The target is a universal stress protein from Bacillales.

Target sequence: MYQKILLATDGSEHSQRAAENAVHITKTNEDAELEIVYVIDAKKAKTDVLNHWNSSDVNDIRKQQMKIARKLAEEANVTYHVNILHGEPGPTIVDYANQHDFDMVIIGSRGLNSLQEFVLGSVSHKVAKRVDCPVLIVK

Starting nanobody, numbered sequentially rather than by an antibody scheme: QVQLQESGGGLVQAGGSLRLSCAASGNIFDRYTMGWYRQAPGKEREFVAAITTIGYTLYADSVKGRFTISRDNAKNTVYLQMNSLKPEDTAVYYCASEFTDYWGQGTQVTVSS

Backbone model:
Amino acid sequence: MYQKILLATDGSEHSQRAAENAVHITKTNEDAELEIVYVIDAKKAKTDVLNHWNSSDVNDIRKQQMKIARKLAEEANVTYHVNILHGEPGPTIVDYANQHDFDMVIIGSRGLNSLQEFVLGSVSHKVAKRVDCPVLIVK
Amino acid sequence: QVQLQESGGGLVQAGGSLRLSCAASGNIFDRYTMGWYRQAPGKEREFVAAITTIGYTLYADSVKGRFTISRDNAKNTVYLQMNSLKPEDTAVYYCASEFTDYWGQGTQVTVSS
Repeated sequence: MYQKILLATDGSEHSQRAAENAVHITKTNEDAELEIVYVIDAKKAKTDVLNHWNSSDVNDIRKQQMKIARKLAEEANVTYHVNILHGEPGPTIVDYANQHDFDMVIIGSRGLNSLQEFVLGSVSHKVAKRVDCPVLIVK
Repeated sequence: QVQLQESGGGLVQAGGSLRLSCAASGNIFDRYTMGWYRQAPGKEREFVAAITTIGYTLYADSVKGRFTISRDNAKNTVYLQMNSLKPEDTAVYYCASEFTDYWGQGTQVTVSS
């Protein structure tokens, strides 16, 4: 029975479906908690002084994806937390997940531009390869 | 209705230490990563440290090994212990609740050589 569920969001087109699945799975156990995690890329953060989550004047698609996940958790009355990490997304998610005894990691596949089929991005590939617990990749 | 209030800044000699505190009101403390940022005159605001709701800590390279972030959930307070201070650490330090656009007013830290 899964009690500690990590949803890693990267702002991709498929983040909503990953969030829907994460909330659904978390809701099956009344004691379960959902941790919604986003990684701010250190390289991008350095090129944009105001590119942290607390910039009030930036219409940020990444914030939108996280707001969707939070709203889904709230509407489902699921216990949730929102955590922002800093670093290279793949390795940071792997280190975080392996150090904190999550029962499952949920991540969306990378969405492709235009009408192409889903392709596993570098983040979801690293997560699938290196995370110790079960990983659900949502297409 | 969320307020973040920093305290503990001041003047300190190089090599000295300060402990900053940030008290949070409202219901955001236990749901979000808390962070510290700083801004020196004429410079851009920069990330210093963050701590997740489960205690995972993150530091800027410039402060690793010298600064320690911690949180006390019972007091809704996050701390920044700053050791081995350098003149380059002189700045206004801001507490923030990540993701939420909530910021404190800032506390001045001045490190004299």

Every structure and binding outcome here is a computed prediction, not a measurement.

Problem: Phe99, in the binder's CDR3, nestles among target Trp53, Met66, Lys67, Arg70, Val82 and Ile84, and its backbone hydrogen-bonds to target Asn54. Is Phe99Leu predicted to be the better binder?

Solution: No, predicted far worse, so the starting design remains the current lead. No reliable binding mode emerges; leucine may be too small to cover this patch.

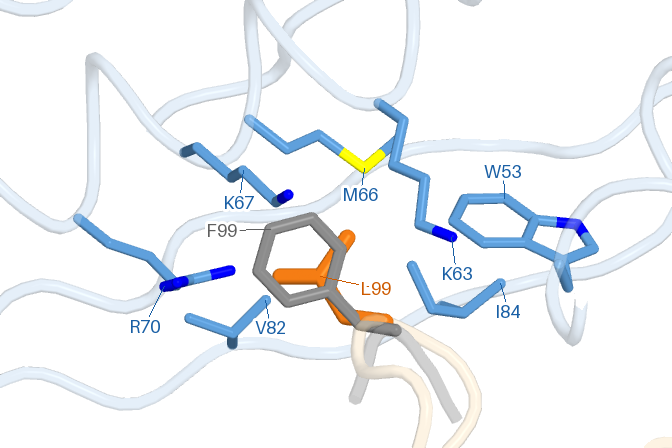
Phe99Leu, with the old side chain gray, the new one orange, and target residues including Met66, Lys67 and Val82 blue. The close-ups each come from a single predicted structure, whose polar contacts are dashed; only those that persist from model to model count as bonds in the text.

Problem: Glu98, also in CDR3, rests against target Ile84. For predicted binding, is Glu98Tyr an upgrade or a downgrade?

Solution: A large downgrade. The complex cannot be modelled with confidence, perhaps because a bulky ring fits poorly here.

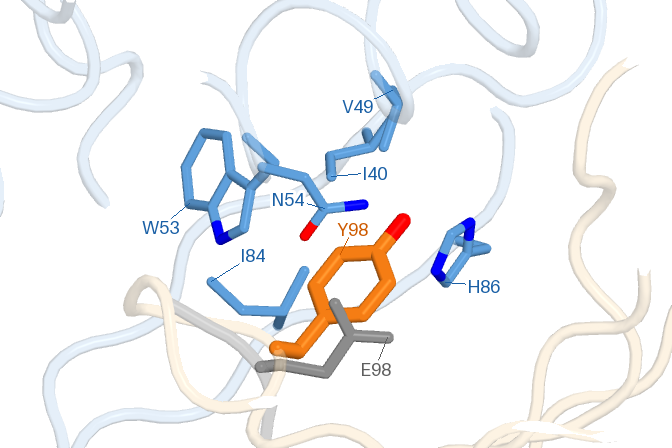
Glu98Tyr near target Trp53, Ile84 and His86.

Problem: Ile54 in CDR2 touches target Tyr96 and His100. Does Ile54Thr leave the predicted affinity unchanged?

Solution: No, predicted affinity increases, and this variant becomes the current lead. Threonine still touches target His100 and hydrogen-bonds to both residues, suggesting that their polar ring groups favor a hydroxyl partner.

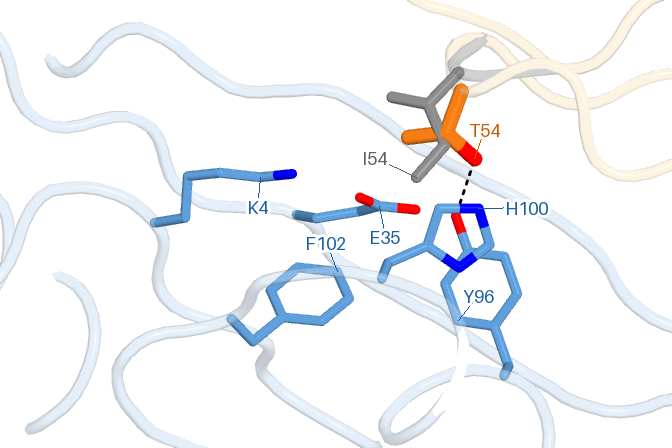
Ile54Thr beside target Tyr96 and His100.

Problem: This trial returns to binder Glu98 and its contact with target Ile84. Is Glu98Ile predicted to bind better than the current lead?

Solution: No, predicted much worse, with no dependable placement on the target. Isoleucine branches close to the backbone, which may disturb the loop.

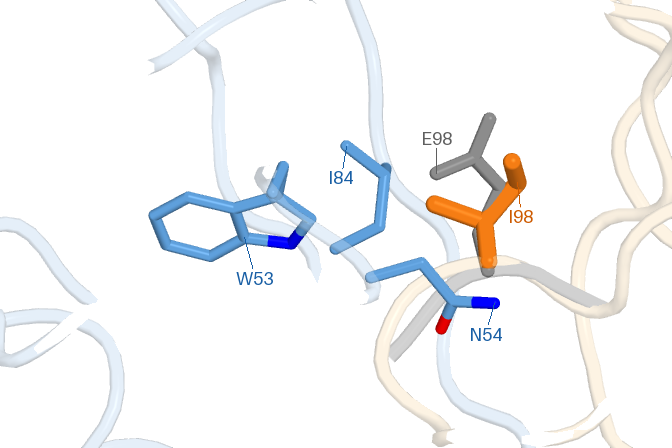
Glu98Ile overlaid on the earlier design's pose, near target Trp53, Asn54 and Ile84.

Problem: Tyr32 in CDR1 hydrogen-bonds to target Arg70 and leans on target Val82. Is Tyr32Phe an upgrade or a downgrade?

Solution: A steep predicted downgrade, and the bound arrangement becomes uncertain. Only the hydroxyl is removed, so its bond to target Arg70 probably matters.

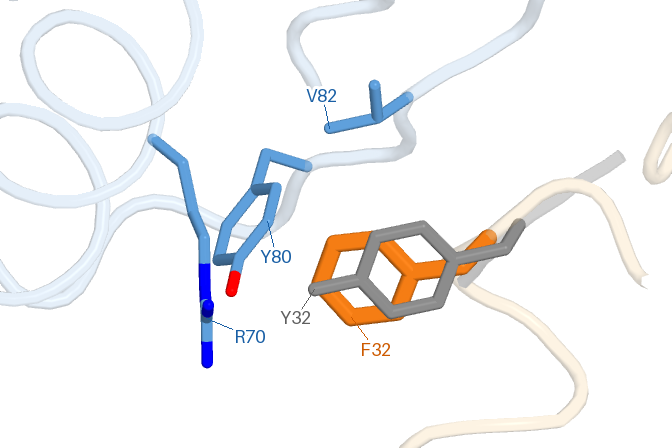
Tyr32Phe with target Arg70, Tyr80 and Val82.

Problem: Thr53 in CDR2 sits against target Asn83, hydrogen-bonding to it through both side chain and backbone. Does Thr53Ser leave affinity where it is?

Solution: No, computed affinity rises, and the mutation joins Ile54Thr in the current lead. Serine keeps those bonds and also touches and hydrogen-bonds to target His81. Binder Glu98 gains a bond to target His86, the backbone of binder Thr33 switches from target Val82 to Asn83, and binder Asp30 loses its backbone bond to target His81. Shedding the methyl group may let the loop settle better against this strand.

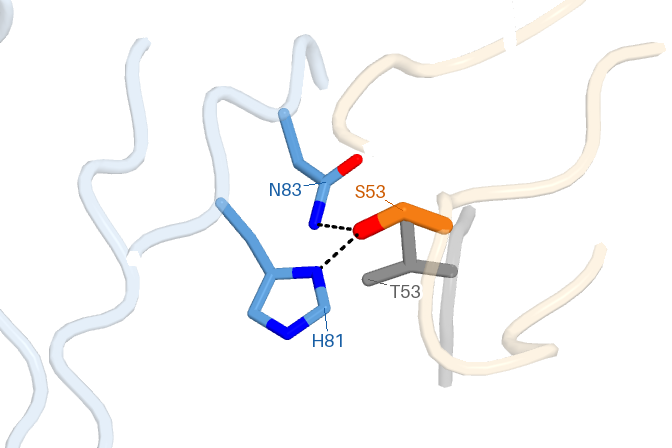
Thr53Ser beside target His81 and Asn83.

Problem: Binder Thr54 now touches target His81 and hydrogen-bonds to target Tyr96. Is Thr54Leu predicted to be the better binder?

Solution: No, predicted far worse, despite added packing elsewhere. Leucine lies against target Glu35 and His100 but, like the original isoleucine, offers no hydroxyl to target Tyr96, a likely cost.

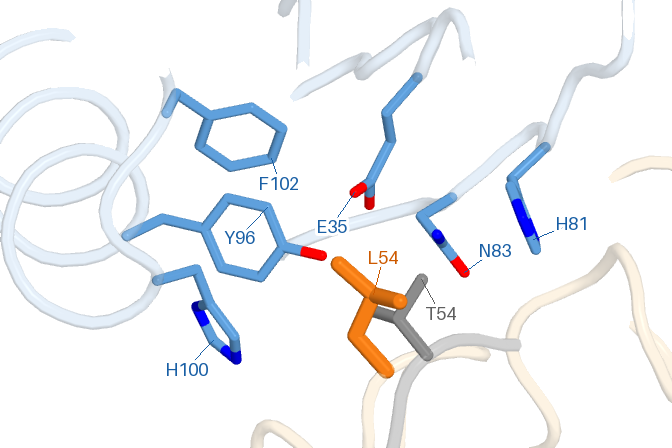
Thr54Leu among target Glu35, His81, Tyr96 and His100.

Problem: Binder Ser53 hydrogen-bonds to target His81 and Asn83. For modelled binding, is Ser53His an upgrade or a downgrade?

Solution: A major downgrade. Histidine touches target His81 and bonds to target Glu35, but neither it nor the backbone of binder Thr33 keeps a bond to target Asn83. The larger ring probably displaces the loop.

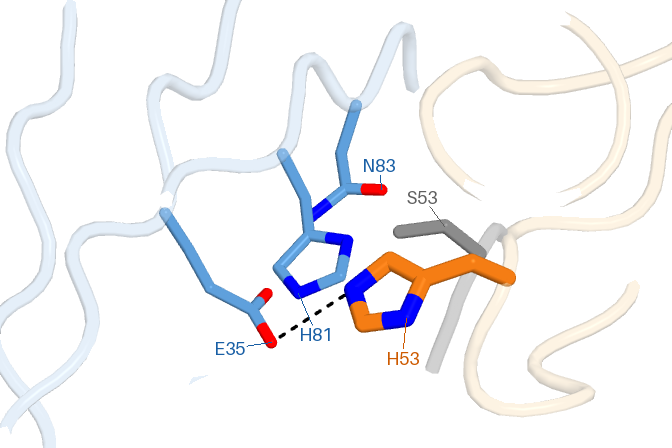
Ser53His with target Glu35, His81 and Asn83.

Problem: Ser53Ile replaces the same binder serine beside target His81 and Asn83. Does it leave affinity intact?

Solution: No, predicted affinity drops sharply, and no convincing complex forms in the model. With threonine and histidine also trailing serine, this position seems to need a small polar side chain.

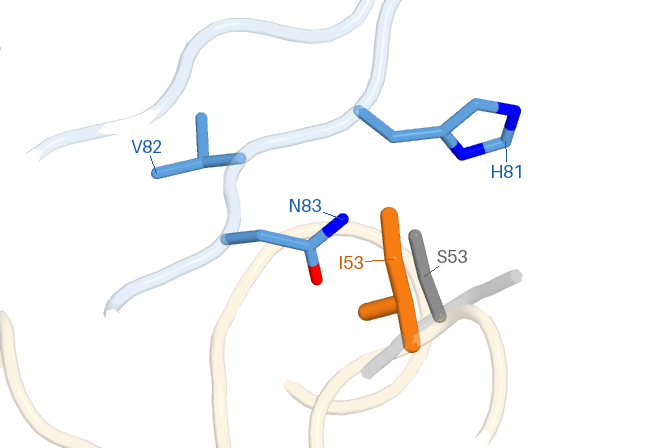
Ser53Ile near target His81, Val82 and Asn83.

Problem: In the current lead, binder Phe99 contacts target Trp53, Met66, Lys67, Arg70 and Val82. Is Phe99Leu predicted to bind better in this setting?

Solution: No, predicted worse. Leucine reaches target Lys63 but loses target Trp53 and Arg70, and a new salt bridge from binder Asp101 to target Lys67 does not compensate. The broad aromatic ring likely fills the space between helix and strand better.

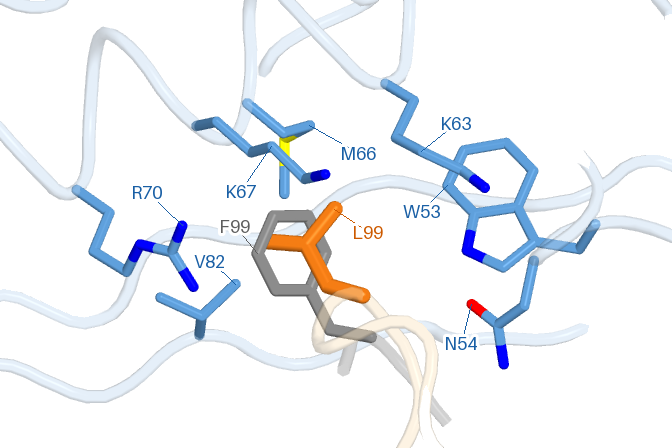
Phe99Leu among target Trp53, Lys63, Met66, Lys67 and Arg70.

Problem: Arg31 in CDR1 lies along target Tyr80, hydrogen-bonds to that residue's backbone, and pairs backbone to backbone with target Val82. Is Arg31Asp an upgrade or a downgrade?

Solution: A severe predicted downgrade, without a trustworthy bound structure. Short, negative aspartate probably cannot replace arginine's reach or its hydrogen-bond donors.

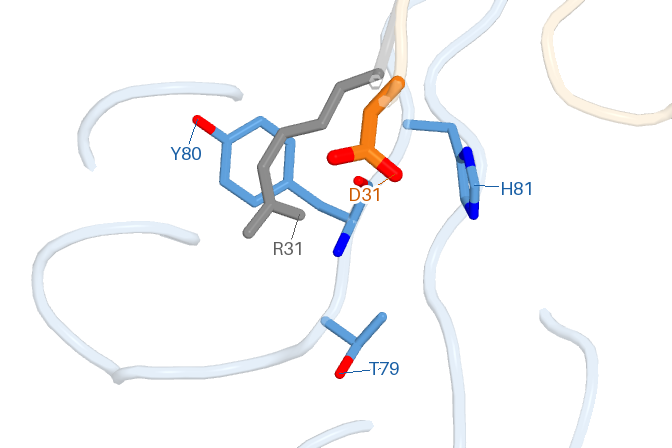
Arg31Asp laid onto the earlier design's pose, by target Thr79, Tyr80 and His81.

Problem: Arg31Phe puts a ring where the binder's arginine meets target Tyr80. Is affinity preserved?

Solution: No, expected affinity falls a long way, and the binder's placement is unclear. Phenylalanine offers bulk but no side-chain donor, suggesting that packing alone is insufficient here.

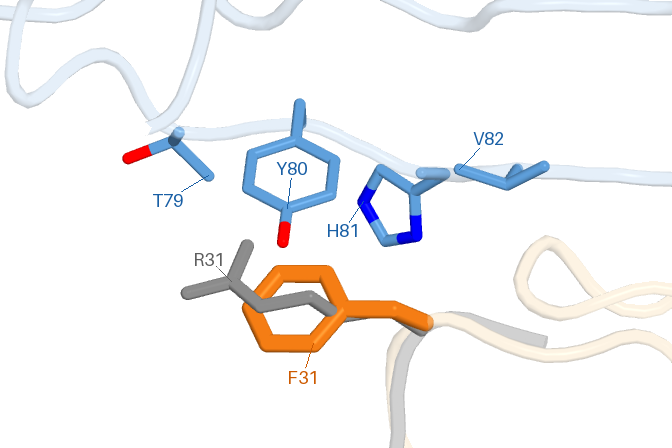
Arg31Phe superimposed on the earlier design's pose, near target Tyr80 and Val82.

Problem: Leu58 in CDR2 touches target Leu85. Is Leu58Gln predicted to be the better binder?

Solution: Yes, predicted better, and the current lead takes on this mutation. Glutamine keeps that contact, touches target His86 and hydrogen-bonds to its backbone, while binder Thr33 gains packing against target Ile84. The amide plausibly satisfies an exposed backbone group, which leucine cannot do.

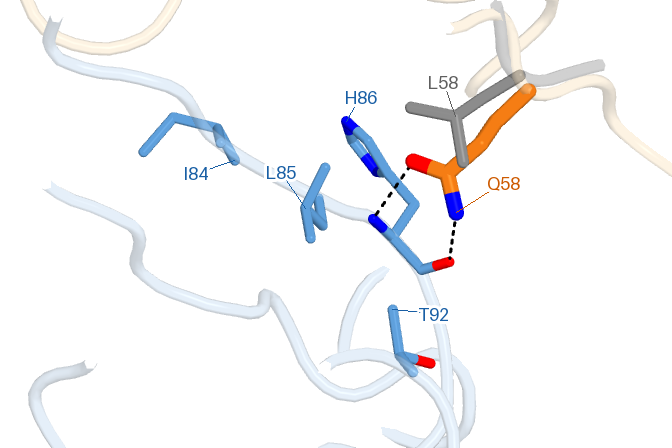
Leu58Gln beside target Ile84, Leu85 and His86.

Problem: Binder Glu98 now rests on target Ile84 and hydrogen-bonds to target His86. For predicted binding, is Glu98Leu an upgrade or a downgrade?

Solution: Neither; it is a sideways move, and glutamate stays. Leucine still touches target Ile84, its backbone bonds to target Trp53, and binder framework Tyr37 takes over bonding to target His86. These changes may balance out. Leucine's shape may suit the site better than tyrosine's or isoleucine's, though those were tried in earlier leads.

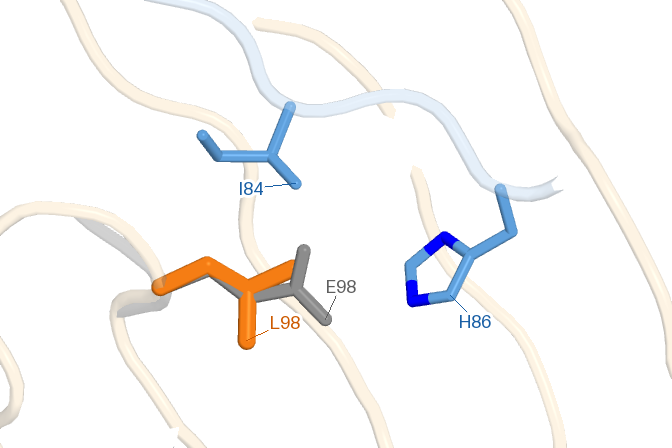
Glu98Leu with target Ile84 and His86.

Problem: Binder Gln58 contacts target Leu85 and His86, bonding to the latter's backbone. Does Gln58Asn leave affinity intact?

Solution: Yes, predicted affinity is about the same, and the current lead keeps glutamine. The shorter amide loses target Leu85 but retains the backbone bond, probably the important feature. Binder Tyr56 also gains a bond to target Asp95.

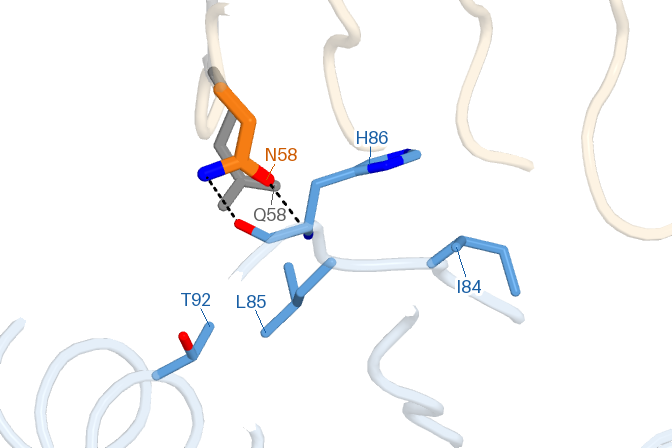
Gln58Asn near target Leu85 and His86.

Problem: Thr52 in CDR2 sits against target Asn83. Is Thr52Asp predicted to be the better binder?

Solution: No, predicted far worse. Aspartate keeps that contact and bonds to target Tyr96, but lies near the negative target Glu35. Repulsion may shift the interface, where binder Tyr32 loses its bond to target Arg70 and binder Thr33 its backbone bond to target Asn83.

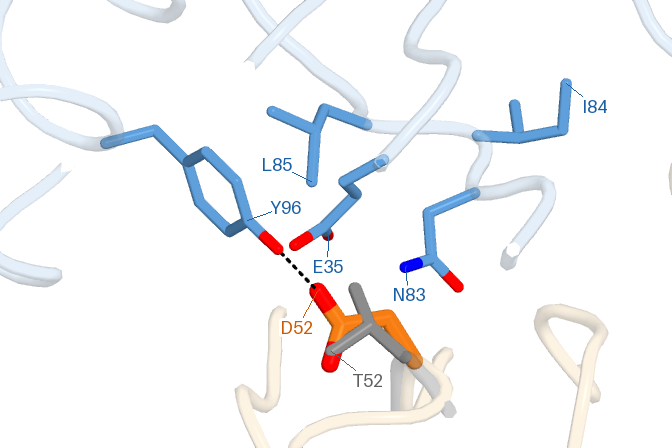
Thr52Asp among target Glu35, Asn83 and Tyr96.

The best design, Thr53Ser/Ile54Thr/Leu58Gln, has a confidently modelled interface and is predicted to bind far better than the start: QVQLQESGGGLVQAGGSLRLSCAASGNIFDRYTMGWYRQAPGKEREFVAAITSTGYTQYADSVKGRFTISRDNAKNTVYLQMNSLKPEDTAVYYCASEFTDYWGQGTQVTVSS

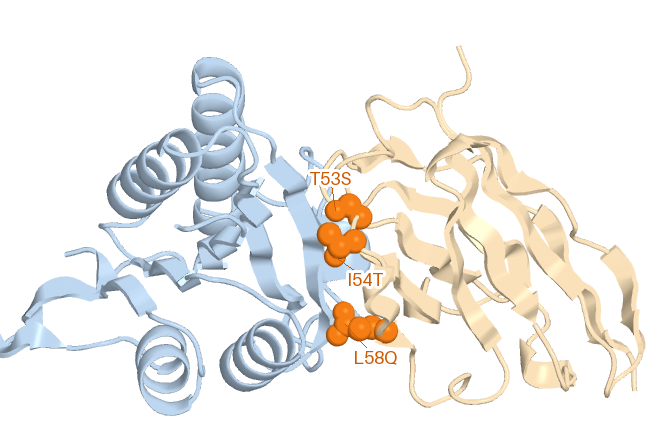
The final complex, with the target pale blue, the binder pale orange and the Thr53Ser/Ile54Thr/Leu58Gln side chains as orange spheres.

The predictions favor a binder that hydrogen-bonds along the target strand from Tyr80 to His86. In CDR2, that means a small serine at 53 for target His81 and Asn83, a hydroxyl at 54 for target Tyr96, and an amide at 58 for the backbone of target His86. They also favor keeping binder Arg31 and Thr33 along that strand, the Tyr32 hydroxyl facing target Arg70, and aromatic Phe99 against the neighboring target helix. Binder position 98 accepts glutamate or, in the final setting, leucine.

In the binder, the predictions argue against large side chains at 53, purely hydrophobic ones at 54, aspartate or phenylalanine at 31, tyrosine or isoleucine at 98, and a negative charge at 52 near target Glu35.